Biochemist: This site mixes acidic side chains with greasy ones, so a binder must cover nonpolar surface without stranding charges away from water. The target is an ankyrin repeat domain-containing protein from Streptomycetaceae: MTMADALKRENPWTPAHQAVELSEHATLTRVLDEGADADEVCCRMNLLMHAIDTEVDVANQSGEPIDSALTAVLLAYGADPHLAVNGETAYDWASELRHDMAIRLMDRFSTRQAKLKARFRSIRRR

The starting nanobody, numbered sequentially rather than by an antibody scheme, is: ELQLVESGGGLVQAGGSLTVSCAASGFGGRIILMGWSRQAPGKERELVAGINRLGGTFYADTVKGRFTISRDNAKNTLYLQMNSLKPEDTAMYYCARLVVAYSGGGTPKIYWGQGTQVTVSG

A model of the two together, with the target as the first chain:
Amino acid sequence: MTMADALKRENPWTPAHQAVELSEHATLTRVLDEGADADEVCCRMNLLMHAIDTEVDVANQSGEPIDSALTAVLLAYGADPHLAVNGETAYDWASELRHDMAIRLMDRFSTRQAKLKARFRSIRRR
Amino acid sequence: ELQLVESGGGLVQAGGSLTVSCAASGFGGRIILMGWSRQAPGKERELVAGINRLGGTFYADTVKGRFTISRDNAKNTLYLQMNSLKPEDTAMYYCARLVVAYSGGGTPKIYWGQGTQVTVSG
Repeated sequence: MTMADALKRENPWTPAHQAVELSEHATLTRVLDEGADADEVCCRMNLLMHAIDTEVDVANQSGEPIDSALTAVLLAYGADPHLAVNGETAYDWASELRHDMAIRLMDRFSTRQAKLKARFRSIRRR
Repeated sequence: ELQLVESGGGLVQAGGSLTVSCAASGFGGRIILMGWSRQAPGKERELVAGINRLGGTFYADTVKGRFTISRDNAKNTLYLQMNSLKPEDTAMYYCARLVVAYSGGGTPKIYWGQGTQVTVSG
């Protein structure tokens, strides 16, 4: 058994987290469309934290500006930037990593998302 | 091109300790995983330990509690601390890196070092 084969079996990544780790935007969108939880936690982080960290990692390793596509996709699918994992939020990670566009995107989406969720619950008794 | 060079192998008595190192140079893509495997004479190569870029670690059952993988990103170096060594740990130890293209969507590629020999006597 090769290291790559063993790593696939030992790697804790869910399909959504693996798509984030590998920067596979189309795969992430497809997995979310199939019903994956946009707030899914794996390996002590939710998807939004993982996306922010991945985007910074890609920029640091490539020397290119930080991309925000993974973060934007997750926010569009309803990821909540205020959820805490081990006492930290996606805002905390973005601030520490200096991912300023992620902060701006989370600000833009979080207020609208909260209003939509509250309105949906009050109108529909799911 | 990414090159991996192991060092620190040698002869050690059973019960002893040894640290092997893997220095990387060159470029192969975005690193998502690093690890160690080993191959004893007449045996198949087996995974020993791995560490992802976020610090999550895993170990083969045969080495859990005795071996510790770690990294120093500033030195671009991966380590394997081996304690309580047994004759069964005698093998050529190889480091590896799993990398992907920065653009995403590509098949991960694995790079291997040339290996460093660890021999445990007694």

What does the candidate Ile31Thr + Ile110Leu do?

Structural biologist: All structures and changes in binding here come from computation, not measurement. This pair gives a predicted gain and becomes the parent sequence, the one that edits are made on and compared with. The starting nanobody has no reliable placement, but now Thr31 in CDR1 makes a backbone hydrogen bond to target Gln61, and Leu110 in CDR3 rests against target Met3. Either edit could be responsible.

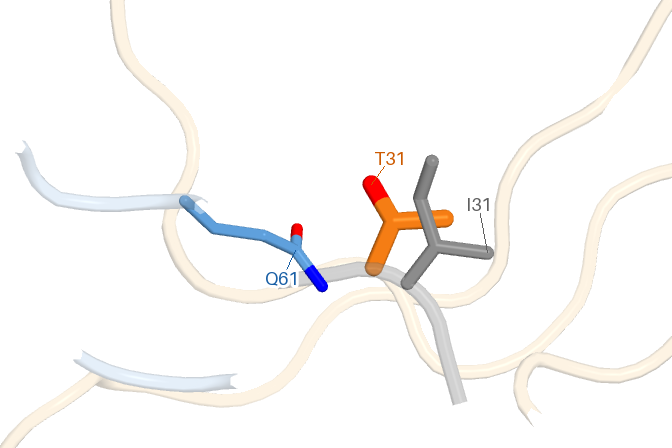
Ile31Thr beside target Gln61, with the old side chain gray, the new one orange and target residues blue. Only one of the repeated predictions is pictured each time, with dashes for its possible hydrogen bonds; the text counts only contacts that most of the models share.

Biochemist: What about Arg53Ala + Leu54Met + Val100Phe?

Structural biologist: That is predicted to destabilize the complex greatly, so the parent sequence stays. Its Arg53, in CDR2, forms salt bridges with target Glu21, Asp53 and Asp57 and a hydrogen bond with target Thr54. Alanine can do none of that, which may be why no credible pose remains. The other edits could also disturb the fit of Leu54 against target Trp13 and Val100 against target Leu22.

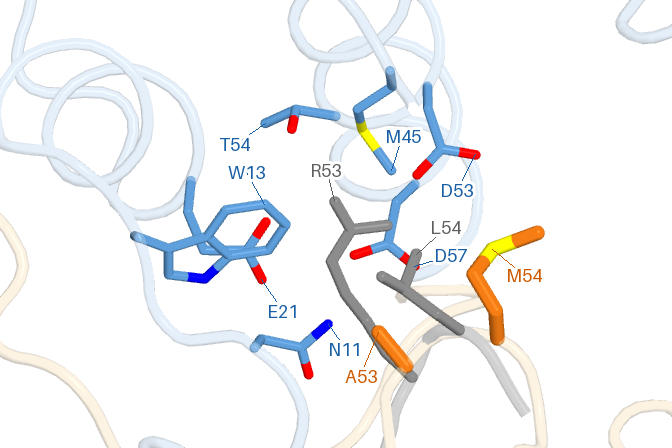
Arg53Ala + Leu54Met overlaid on the parent's pose, near target Trp13, Glu21, Asp53 and Asp57.

Biochemist: How does Leu33Tyr + Gly35Ile + Leu110Val fare?

Structural biologist: It is a large predicted loss, with no dependable placement. In the parent sequence, Leu33 and Leu110 lie against target Met3, and Gly35 grazes it. Two larger CDR1 side chains might crowd that methionine.

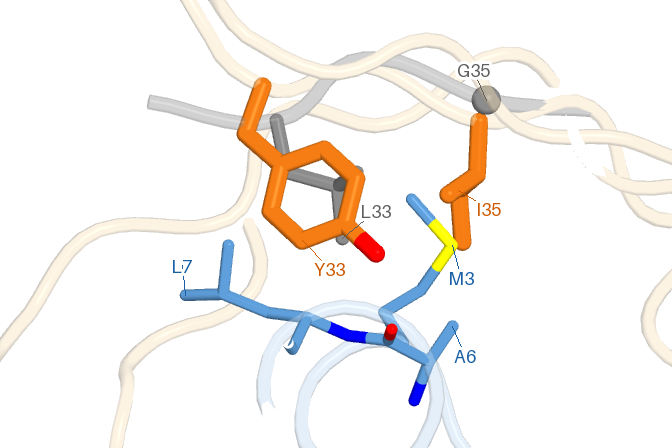
Leu33Tyr + Gly35Ile overlaid on the parent's pose, near target Met3, Ala6 and Leu7.

Biochemist: And Gly35Leu + Arg53His?

Structural biologist: The modelled interface deteriorates sharply, and the pose becomes uncertain. Histidine is shorter than arginine and mostly neutral, so it probably serves the target's acidic cluster poorly. Leucine again adds bulk near target Met3.

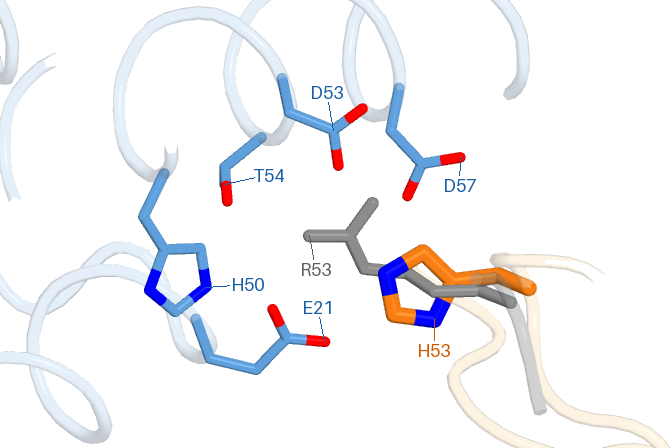
Arg53His overlaid on the parent's pose, near target Glu21, Asp53 and Asp57.

Biochemist: What happens with Arg53Ser + Tyr102Leu + Gly104Arg?

Structural biologist: It is computed to be highly unfavorable, and the binder cannot be placed reliably. Serine cannot replace the salt bridges. CDR3 also gives up the Tyr102 ring, which lies against target Gln61 and Ser62, and a flexible glycine beside target Leu22 and Ser23.

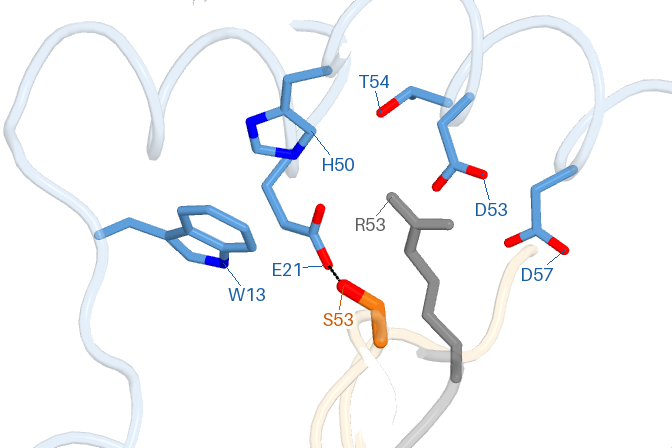
Arg53Ser with target Trp13, Glu21, Asp53 and Asp57.

Biochemist: And that serine in Gly35Ile + Arg53Ser + Ala96Ile?

Structural biologist: Another large predicted loss, without a trustworthy pose. Besides removing the charge, it enlarges Gly35 and CDR3's Ala96, both just within reach of target Met3, where there may be little room.

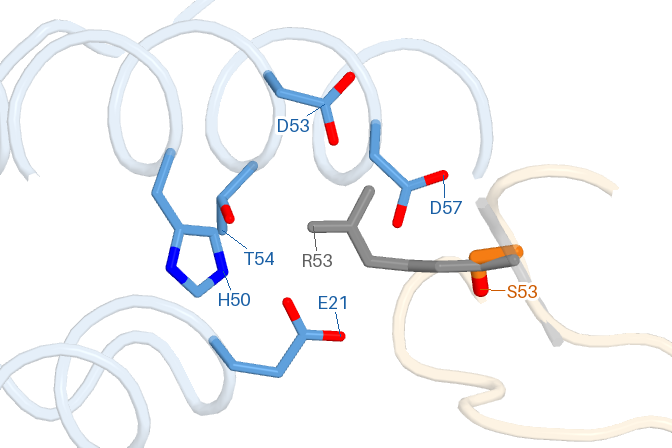
Arg53Ser overlaid on the parent's pose, near target Glu21, Asp53, Thr54 and Asp57.

Biochemist: What does Arg30His + Arg53Tyr + Gly104Ser give?

Structural biologist: It is predicted to destabilize the complex severely, leaving the placement unresolved. Arg30 in CDR1 normally forms salt bridges with target Glu21 and Asp57 and hydrogen-bonds to the backbone of that glutamate. Replacing both arginines plausibly leaves the acidic patch without partners. The serine's part cannot be separated out.

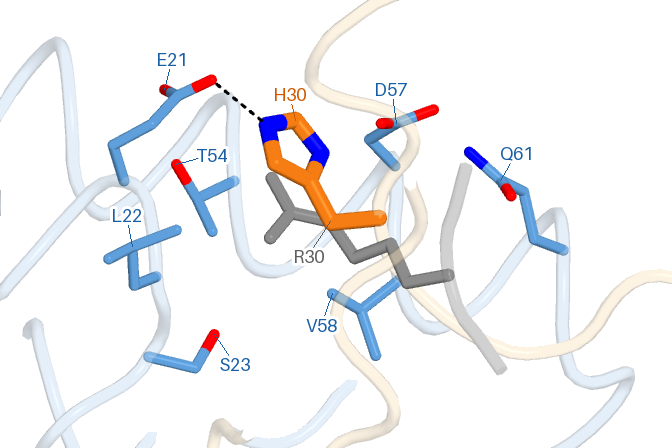
Arg30His with target Glu21, Asp57, Val58 and Gln61.

Biochemist: How about Leu54Phe + Tyr102Phe + Ser103Arg?

Structural biologist: The modelled interface improves greatly, and this becomes the parent sequence. Phe54 in CDR2 keeps leucine's contact with target Trp13 and also reaches target Met45. Phe102 gives up tyrosine's hydrogen bond to the target Gln61 backbone but adds target Val58 to its contacts with Gln61 and Ser62. Arg103, like the serine, only brushes target Ser23, while binder Gly106 gains a backbone hydrogen bond to target Glu24. Broader nonpolar coverage by the rings is a reasonable explanation, though no edit is isolated.

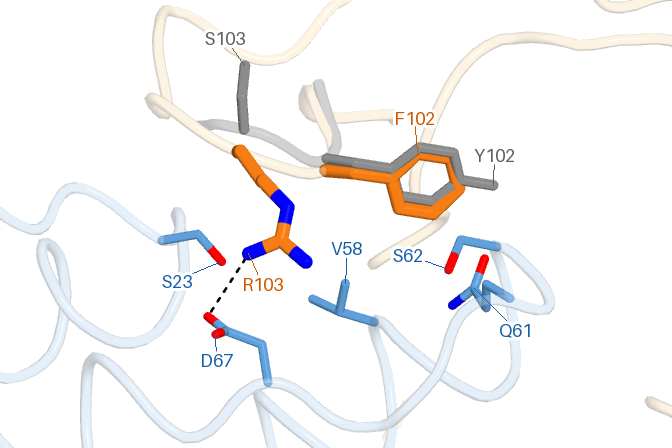
Tyr102Phe + Ser103Arg with target Ser23, Val58, Gln61, Ser62 and Asp67.

Biochemist: From there, what about Arg30Tyr + Arg53Thr + Val100Met?

Structural biologist: That is computed to be very unfavorable, with no convincing pose. Both arginines facing the target's carboxylates become neutral, which probably matters, and methionine may fit target Leu22 less neatly than CDR3's compact valine.

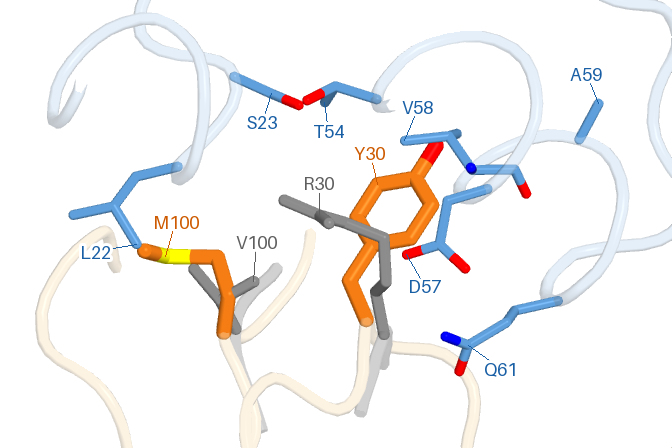
Arg30Tyr + Val100Met overlaid on the parent's pose, near target Leu22, Asp57, Val58 and Gln61.

Biochemist: And Gly104Val + Pro108Tyr, both in CDR3?

Structural biologist: A large predicted loss follows, and the placement is unclear. In the parent sequence, Gly104 shares a backbone hydrogen bond with target Ser23, and Pro108 skims target Leu22. Branching at one position and a bulky ring at the other could reshape the loop.

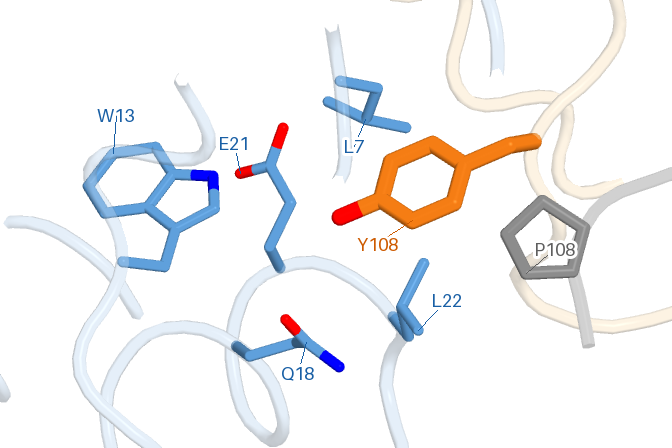
Pro108Tyr with target Leu7, Trp13, Gln18, Glu21 and Leu22.

Biochemist: What comes of Gly104Pro + Leu110Ile?

Structural biologist: The modelled interface deteriorates badly, leaving no reliable pose. Proline restricts the backbone and lacks an amide hydrogen, so it might upset the bond to target Ser23. Leu110 has no persistent target contact in this parent sequence, so the contacts say little about its replacement.

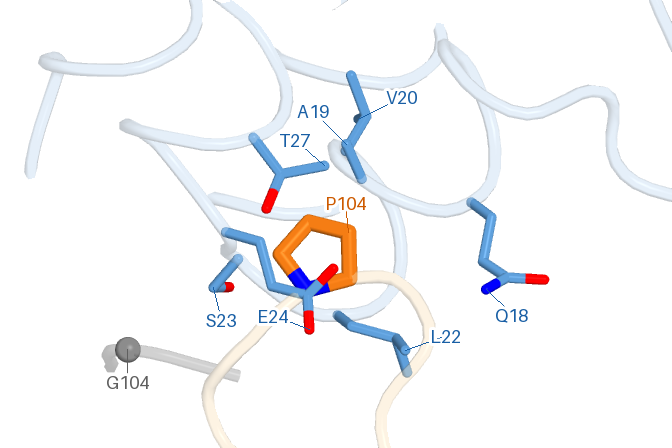
Gly104Pro overlaid on the parent's pose, near target Leu22, Ser23 and Glu24.

Biochemist: What about Leu98Ala + Gly104Pro + Leu110Ile?

Structural biologist: This is predicted to stabilize the complex, and all three edits enter the parent sequence. Ala98 in CDR3 sits against target Leu7, which leucine only grazes. Pro104 trades the bond to target Ser23 for packing against target Glu24, and Ile110 meets target Met3 and Ala4. Elsewhere, binder Arg30 regains a salt bridge with target Glu21, and binder Leu33 adds target Ala6 and Glu10.

Only Leu98Ala separates this candidate from the previous one, so it accounts for the reversal in this setting. Perhaps the smaller side chain lets the stiffened loop settle closer.

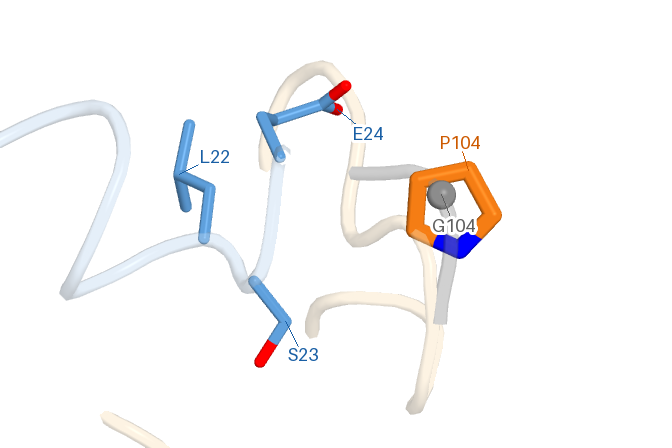
Gly104Pro with target Leu22, Ser23 and Glu24.

Biochemist: How does Phe58Tyr + Ala101Asp + Phe102Tyr compare?

Structural biologist: It is a predicted loss and is not kept. Tyr58 in CDR2 retains target Met1 and Glu10 but loses Ala6, while Tyr102 loses target Gln61. Neither residue at binder position 101 has a steady partner. Binder Leu33 and Asn52 also let go of target Glu10, and Gly106 of target Glu24. The added hydroxyls or charge may shift how the loops sit.

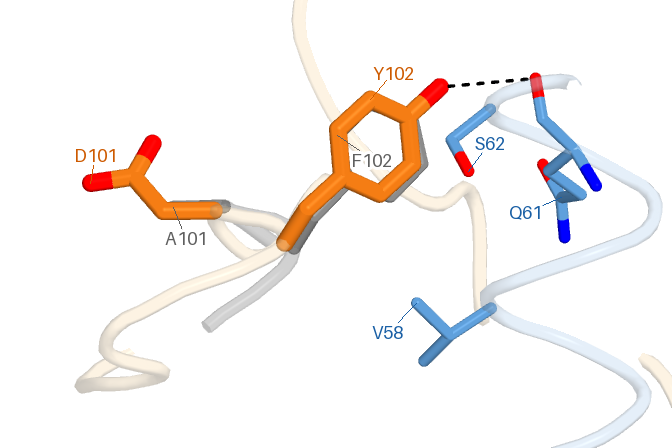
Ala101Asp + Phe102Tyr with target Val58, Gln61 and Ser62.

Biochemist: And Phe54Tyr + Phe102Asp + Lys109Gln?

Structural biologist: That is computed to be strongly unfavorable. Tyr54 keeps the ring's packing and even adds hydrogen bonds to target Glu21 and His50, but Asp102 abandons target Val58, Gln61 and Ser62. Binder position 109 has no lasting contact either way, and contacts with target Glu10 and Ala4 are lost elsewhere. Swapping a ring for a carboxylate near an acidic surface probably outweighs the new bonds.

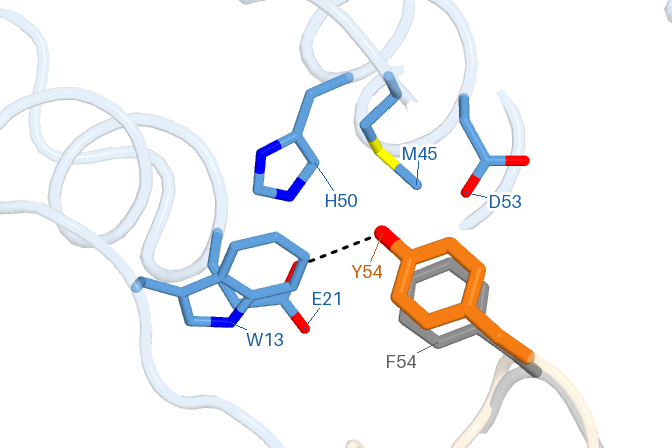
Phe54Tyr with target Trp13, Glu21, Met45 and His50.

Biochemist: What does Arg30Ala + Phe58Tyr + Arg103Gln do?

Structural biologist: It is predicted to destabilize the complex greatly, with no dependable pose. Alanine cannot supply Arg30's salt bridges or its packing along target Asp57, Val58 and Gln61. That suggests Arg53 alone is insufficient, although the candidate also alters Phe58 and removes Arg103, which lightly touches target Ser23, His25, Val58 and Asp67.

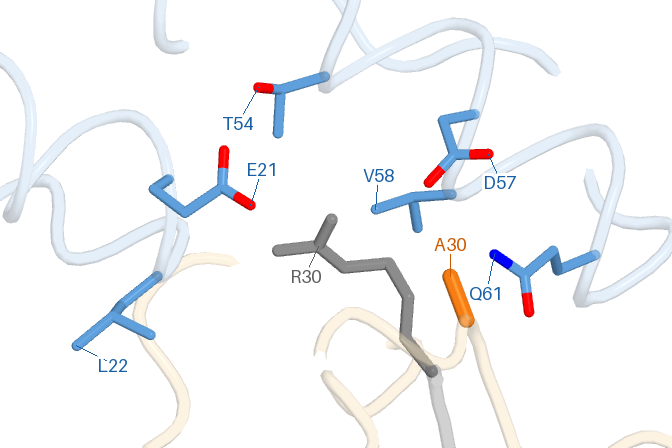
Arg30Ala with target Glu21, Asp57, Val58 and Gln61.

Biochemist: Which design comes out best overall?

Structural biologist: The one carrying Ile31Thr + Leu54Phe + Leu98Ala + Tyr102Phe + Ser103Arg + Gly104Pro, with position 110 back to isoleucine. It shows a large predicted gain over the start and a confidently modelled interface: ELQLVESGGGLVQAGGSLTVSCAASGFGGRTILMGWSRQAPGKERELVAGINRFGGTFYADTVKGRFTISRDNAKNTLYLQMNSLKPEDTAMYYCARAVVAFRPGGTPKIYWGQGTQVTVSG

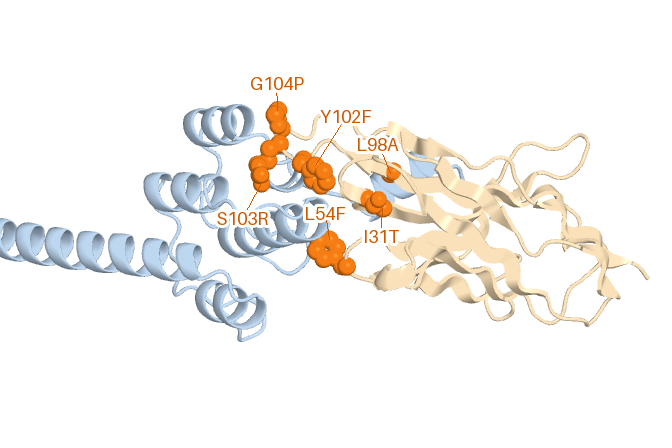
The whole final complex, with the target pale blue, the binder pale orange and side chains that differ from the start as orange spheres.

Biochemist: So what does this target want from a binder?

Structural biologist: The predictions favor arginines at binder positions 30 and 53, facing the target's Glu21, Asp53 and Asp57 cluster. Around them they favor phenylalanine at 54, against target Trp13 and Met45, and at 102, against target Val58, Gln61 and Ser62. Nonpolar binder residues, including Leu33, Phe58, Ile110 and framework Leu47 and Trp112, cover the target's N-terminal stretch, while Thr31, Gly105 and Gly106 supply backbone hydrogen bonds. Proline at 104 is favored only alongside the small Ala98.

They disfavor candidates that replace either key arginine, add bulk at 35 or 96, or put aspartate at 102. Those edits always come with others, so each warning is an inference.